The target is a DUF1652 domain-containing protein from Pseudomonas: MRRSFPAACVLLQEHFAPLGVDASMDSPHSMLVRILQPGTGATLLSIAGIACSTSLHRDDIARIIDEIESDMRLLQPQLLSRHC

The starting design is a 65-residue minibinder: QSILAFILSLLRELEYEAYRYRRARPGRTIESVYPVEDENGRPIEITVTFRWNDNGELIIVEIRQ

Predicted starting complex, target first:
Amino acid sequence: MRRSFPAACVLLQEHFAPLGVDASMDSPHSMLVRILQPGTGATLLSIAGIACSTSLHRDDIARIIDEIESDMRLLQPQLLSRHC
Amino acid sequence: QSILAFILSLLRELEYEAYRYRRARPGRTIESVYPVEDENGRPIEITVTFRWNDNGELIIVEIRQ
């Protein structure tokens, strides 16, 4: 099943909650993702050049999540300790 | 000095961790915002810009307040 880019962004927002996610395409094949602090909306992490398209399979969305989490684990590991 | 100590610690972790998570992502940039303390112990934010180079290493290209 393929998702539009905006629909995929909703899935990203749901996955990373309570962190905010602001994603936009900067070309037909790449996106910029910003991870935002809950409540304030302050940017914590900004990742450019993530490969994507305007029509995304479930596997693409899983890959995008994995890329974001890998960067978080490397640069801001405390963000992966979600509220429990 | 709080900021310098933080940067040195970050570089040490990146050297080890980047090798483990190395992927073919040349040219991709990441900005990361860190709360640190100034000389007086007051909270400030710094923004560190990283880039994956052609060797799969993550390098710092800019540090700004």

None of these binders has been made or tested, so all structures and binding effects are predictions.

The site has two parts. A target strand, Leu44 to Ile50, pairs with the binder's first strand through backbone hydrogen bonds. Beside it, a target helix offers acidic Glu67 and Asp71, polar Ser70, and hydrophobic Leu74 and Leu75. Binder arginines meet the acids, while binder Ile30 and several other side chains cover the leucines. Each round alters the best design so far, called the incumbent.

## Round 1: Trp52 to Tyr

In terms of predicted binding, Trp52 to Tyr improves on the starting design. On the binder's second strand, tryptophan rests against target Leu74, whereas tyrosine hydrogen bonds to target Asp71. A ring tipped with a hydroxyl may suit this border between nonpolar and charged surface. The variant becomes the incumbent.

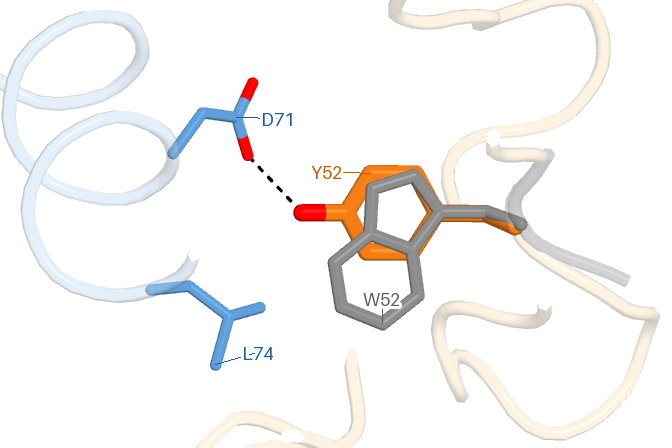
Trp52 to Tyr, with the old side chain gray, the new one orange, and target Asp71 and Leu74 blue. The close-ups each come from a single predicted structure, whose polar contacts are dashed; the text counts only contacts that most of the models share.

## Round 2: Glu13 to Arg

The computed verdict on Glu13 to Arg is improved binding. Glutamate, in the binder's first helix, only grazes target Leu74. Arginine hydrogen bonds to that residue's backbone and lies against target Pro77, although binder Leu14 loses contact with Leu74. Arginine's reach and ability to donate hydrogen bonds probably help, and the change is kept.

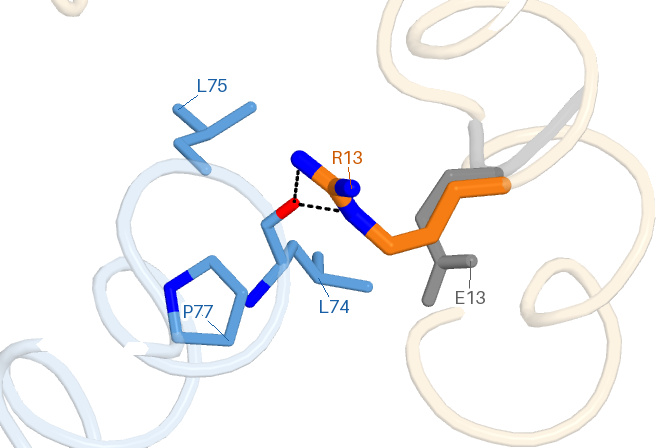
Glu13 to Arg beside target Leu74, Leu75 and Pro77.

## Round 3: Tyr21 to Asp

Where Tyr21 is changed to Asp, predicted affinity is roughly preserved. This loop tyrosine has no stable target contact in the incumbent, while aspartate hydrogen bonds to target Ser70. An exposed bond may gain little over bonding to water. The incumbent stays.

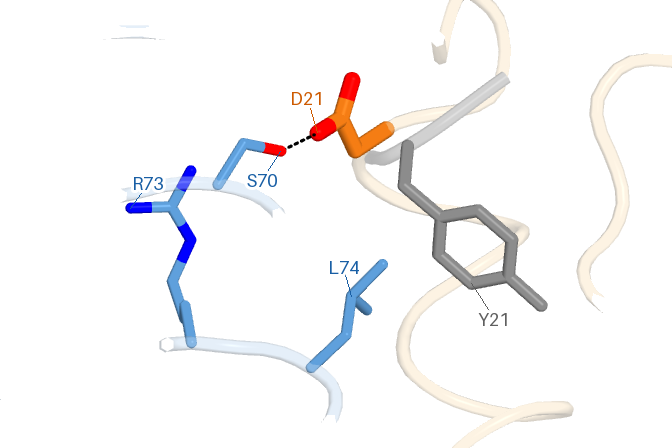
Tyr21 to Asp near target Ser70, Arg73 and Leu74.

## Round 4: Ile30 to Tyr, Tyr34 to Met

In the variant with Ile30 to Tyr and Tyr34 to Met, the modelled interaction is greatly weakened. Both sit on the binder's first strand, where Ile30 nestles among target Leu45, Ile47, Asp71 and Leu75, and Tyr34 hydrogen bonds to the Leu75 backbone. The variant cannot be placed reliably, so its contacts are unknown. Crowding at 30, the missing hydroxyl at 34, or both could be responsible. Neither change is kept.

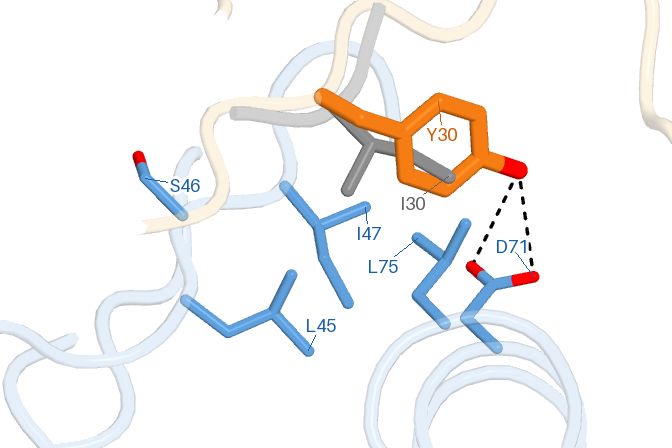
Ile30 to Tyr among target Leu45, Ser46, Ile47, Asp71 and Leu75.

## Round 5: Leu58 to Glu

Binding-wise, the Leu58 to Glu variant is predicted to be severely impaired. The loop leucine touches target Leu75, but glutamate finds no lasting partner, and binder Tyr52 loses its bond to target Asp71. A charge is probably poorly tolerated beside this hydrophobic patch, and Leu58 stays.

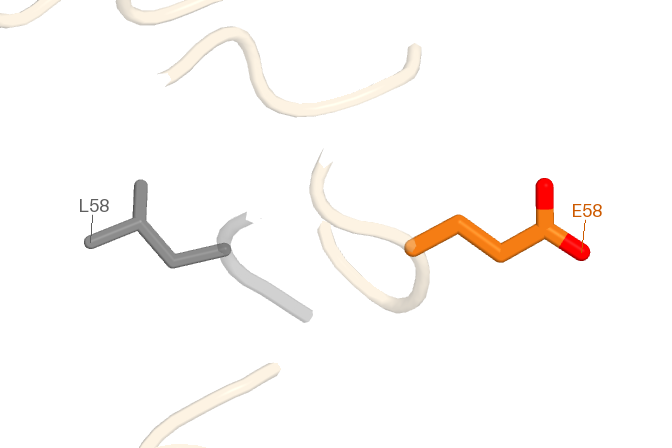
Leu58 to Glu, with the old binder overlaid on the new pose and no target residue near enough to draw.

## Round 6: Tyr19 to Ala, Phe50 to Asn

For predicted binding, Tyr19 to Ala with Phe50 to Asn is an improvement over the incumbent. Position 19, in the first helix, has no stable target contact either way, and second-strand Asn50 only brushes target Leu75, which phenylalanine packs against. Elsewhere, binder Arg25 gains hydrogen bonds to target Ser70 and binder Leu14 regains target Leu74, while binder Arg13, Ser32 and Tyr52 lose contacts. The benefit may be indirect and cannot be assigned to either change. Both are carried forward.

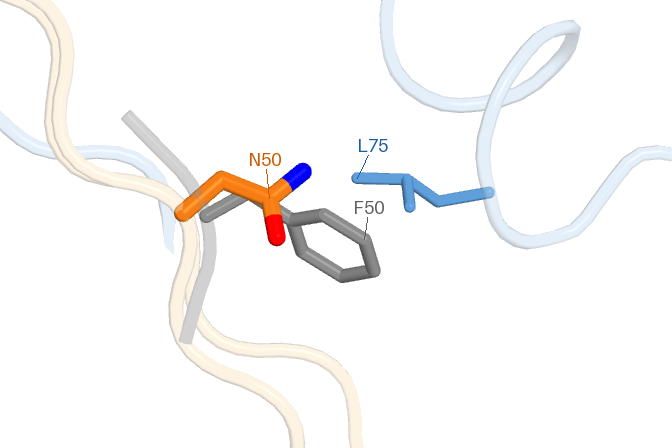
Phe50 to Asn beside target Leu75.

## Round 7: Leu14 to Lys

The verdict on Leu14 to Lys is sharply reduced predicted binding. Both side chains reach target Leu74 from the first helix, so the contacts do not explain the drop. Partly burying lysine's charge is one plausible cost. The change is dropped.

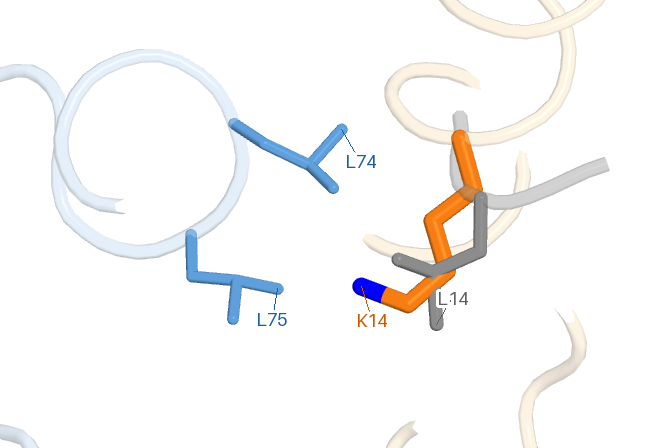
Leu14 to Lys facing target Leu74 and Leu75.

## Round 8: Arg23 to Lys

With Arg23 to Lys, expected affinity holds about level. In the starting design this loop arginine engages target Asp66 and Ser70, but now neither it nor lysine makes a lasting contact. The swap also conserves charge, so little seems to be at stake. The incumbent stays.

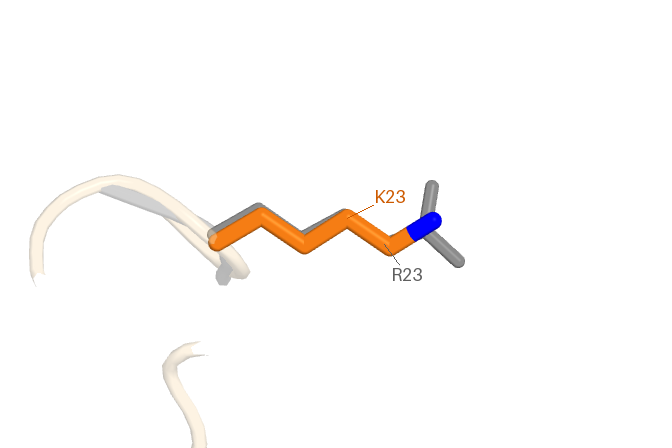
Arg23 to Lys, with no target residue near enough to draw.

## Round 9: Leu14 to Ile, Val48 to Leu

In the variant with Leu14 to Ile and Val48 to Leu, the computed interaction is strengthened. Binder Leu14 contacts target Leu74, whereas Ile14 also reaches Leu75. On the binder's second strand, Val48 makes no stable contact, and Leu48 just skims Leu75. Binder Ser32 also settles against Leu75 and hydrogen bonds to target Gln76. Snugger packing around Leu75 may explain the pair's gain, and both changes are kept.

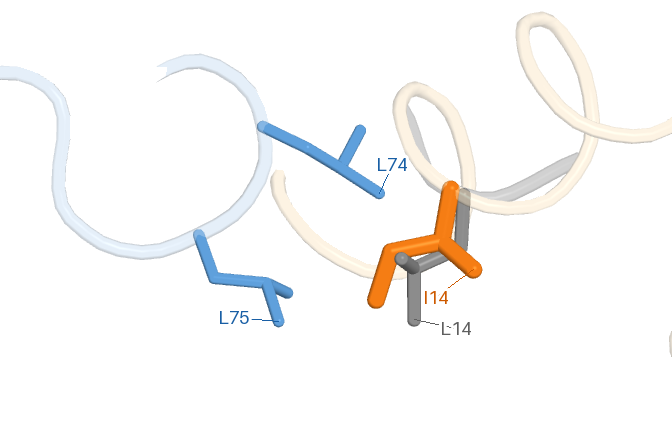
Leu14 to Ile facing target Leu74 and Leu75.

## Round 10: Tyr52 to Glu

In terms of predicted binding, Tyr52 to Glu is a large step backward. Tyrosine by now only brushes target Leu74, and glutamate makes no stable contact. However, binder Arg25 loses its bonds to target Ser70, and binder Arg28 its salt bridge to target Glu67. Added negative charge may unsettle this network. Tyr52 stays.

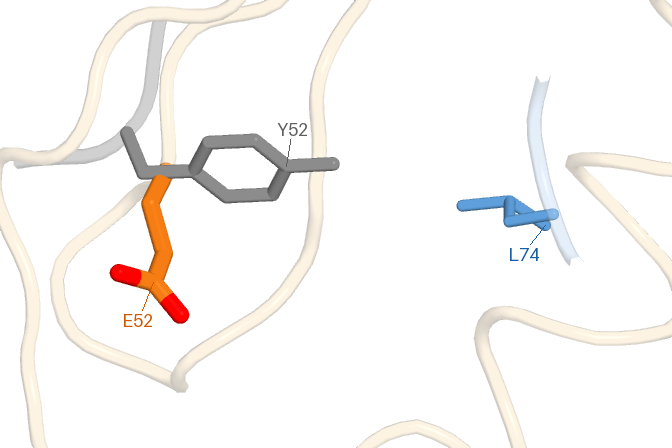
Tyr52 to Glu near target Leu74.

## Round 11: Gly27 to Ala

The computed verdict on Gly27 to Ala is much weaker binding. Either loop residue only grazes target Ala48 and Gly49, yet binder Ile14 loses target Leu74 and binder Arg25 loses target Ser70. Glycine can adopt backbone angles that strain alanine, so the loop's shape may depend on it. Gly27 stays.

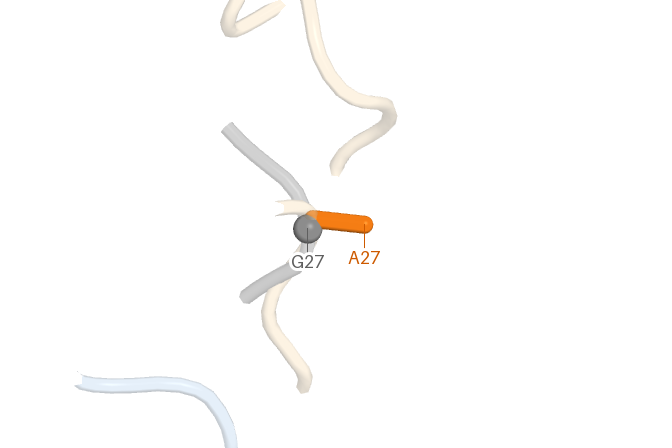
Gly27 to Ala, with no target residue close enough to show.

## Round 12: Ala18 to Gln, Tyr34 to Asn

The variant with Ala18 to Gln and Tyr34 to Asn has heavily impaired predicted binding. Helix position 18 has no lasting target contact in either form. Tyr34 lies against target Leu75 and Gln76 and bonds to the Leu75 backbone, while the shorter asparagine scarcely reaches them. That loss is a likely cause, though Gln18 may contribute. Both changes are dropped.

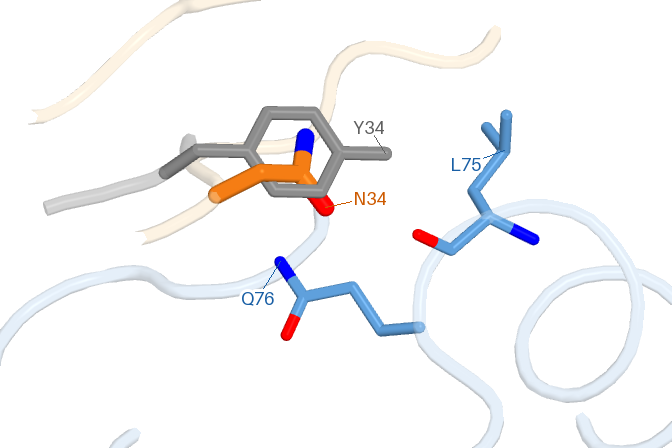
Tyr34 to Asn beside target Leu75 and Gln76.

## Round 13: Ile14 to Val

Where Ile14 is changed to Val, modelled affinity is about the same. Valine touches target Leu74 and Leu75 more lightly than isoleucine. Together with the lysine result, this suggests that being nonpolar matters more here than exact size. The incumbent keeps Ile14.

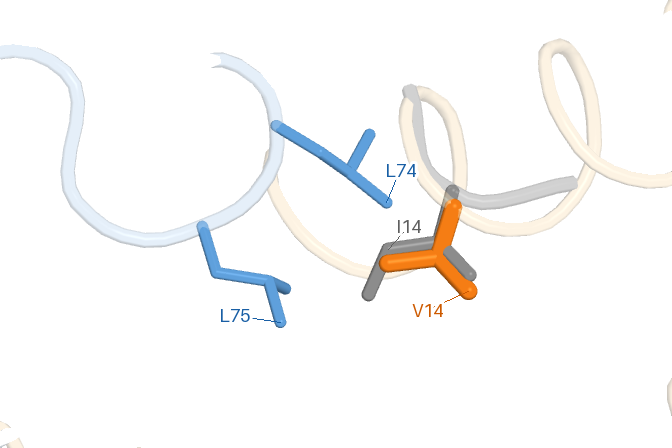
Ile14 to Val facing target Leu74 and Leu75.

## Round 14: Arg25 to Glu

In the Arg25 to Glu variant, the predicted interaction is far weaker. The loop arginine forms a salt bridge with target Asp71 and hydrogen bonds to target Ser70. Glutamate loses these and sits near target Glu67, probably turning attraction into repulsion. Arg25 stays.

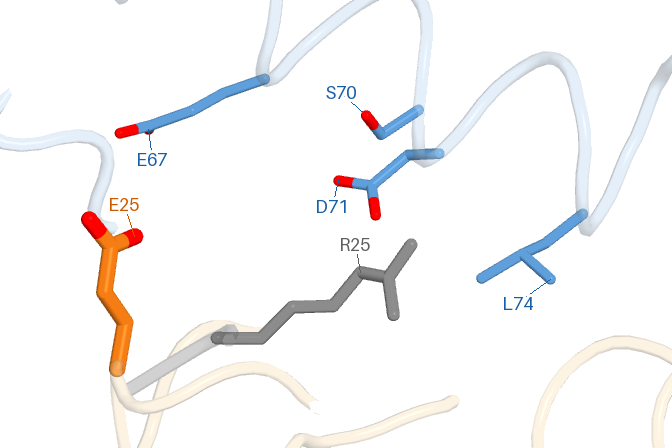
Arg25 to Glu near target Glu67, Ser70, Asp71 and Leu74.

## Round 15: Arg28 to Gln, Tyr34 to Asp

For computed binding, Arg28 to Gln with Tyr34 to Asp is a major setback. First-strand Arg28 lies along target Ile47, Gly49 and Ile50 and forms salt bridges with Glu67 and Asp71. Glutamine manages only the Gly49 contact and a hydrogen bond to Glu67, while binder Asp34 loses tyrosine's hold on target Leu75 and Gln76. Either loss could matter, and neither change is kept.

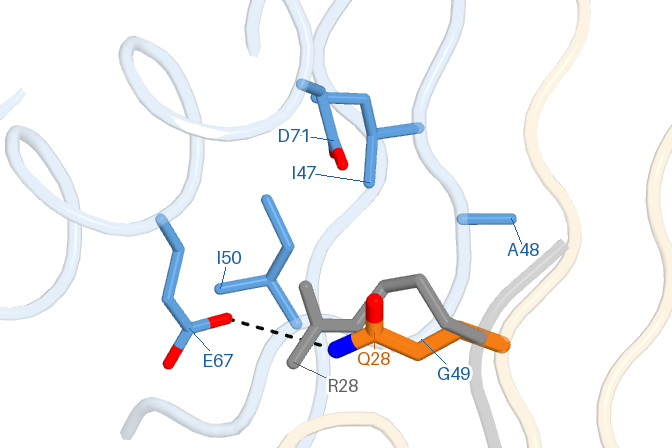
Arg28 to Gln among target Ile47, Ala48, Gly49, Ile50, Glu67 and Asp71.

## Round 16: Glu17 to Val

In terms of predicted binding, Glu17 to Val is neither a clear gain nor a loss. Both side chains rest on target Leu74 from the first helix, suggesting that this contact needs carbon atoms more than charge. The incumbent stays.

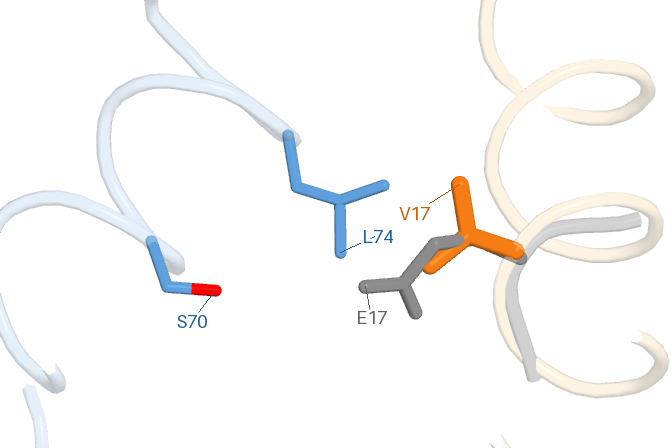
Glu17 to Val beside target Ser70 and Leu74.

## Round 17: Arg28 to Tyr

The verdict on Arg28 to Tyr is greatly reduced predicted binding. Tyrosine retains only the contact with target Gly49, giving up the salt bridges and the packing on target Ile47 and Ile50. Binder Arg23 picks up target Asp71, apparently without compensating. This single change suggests that position 28 needs arginine's charge and flexible reach, and Arg28 stays.

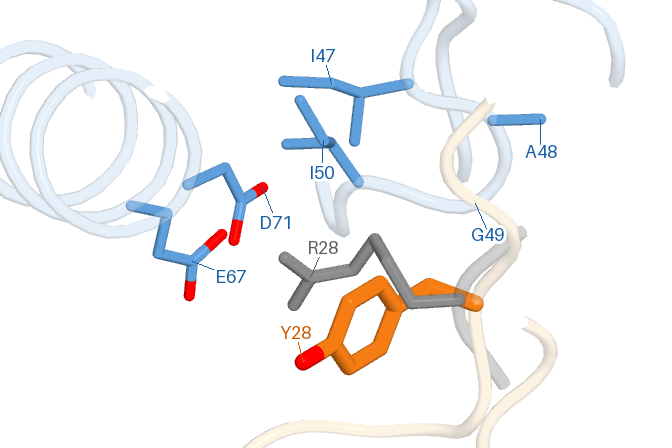
Arg28 to Tyr among target Ile47, Ala48, Gly49, Ile50, Glu67 and Asp71.

## The final design and what the target favors

The best design overall is the incumbent from round 9: QSILAFILSLLRRIEYEAARYRRARPGRTIESVYPVEDENGRPIEITLTNRYNDNGELIIVEIRQ

It carries Glu13 to Arg, Leu14 to Ile, Tyr19 to Ala, Val48 to Leu, Phe50 to Asn and Trp52 to Tyr. Its interface is modelled with confidence, and its predicted binding is far better than the starting design's.

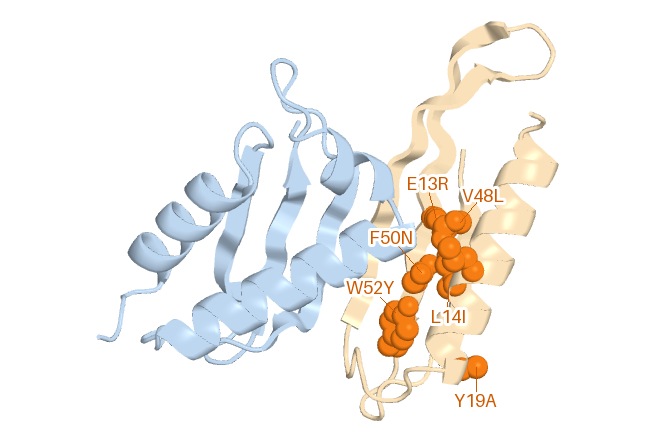
The final complex, with the target pale blue, the binder pale orange and the changed side chains as orange spheres.

The predictions favor a binder whose Thr29, Glu31 and Val33 pair backbone to backbone with target Ala48, Ser46 and Leu44. They favor arginines at binder positions 25 and 28, facing the acidic patch of target Glu67 and Asp71, and another at 13 to reach the backbone of target Leu74. The target's leucines are best met by a nonpolar side chain at 14, apparently supported by Ile30 and Tyr34, though neither of those is changed alone. Binder positions 17, 21 and 23 tolerate the substitutions tried.

The predictions argue against acids at binder positions 25, 52 and 58, lysine at 14, neutral replacements for Arg28, and alanine in place of Gly27. Even residues with little direct contact appear to help hold the interface in place.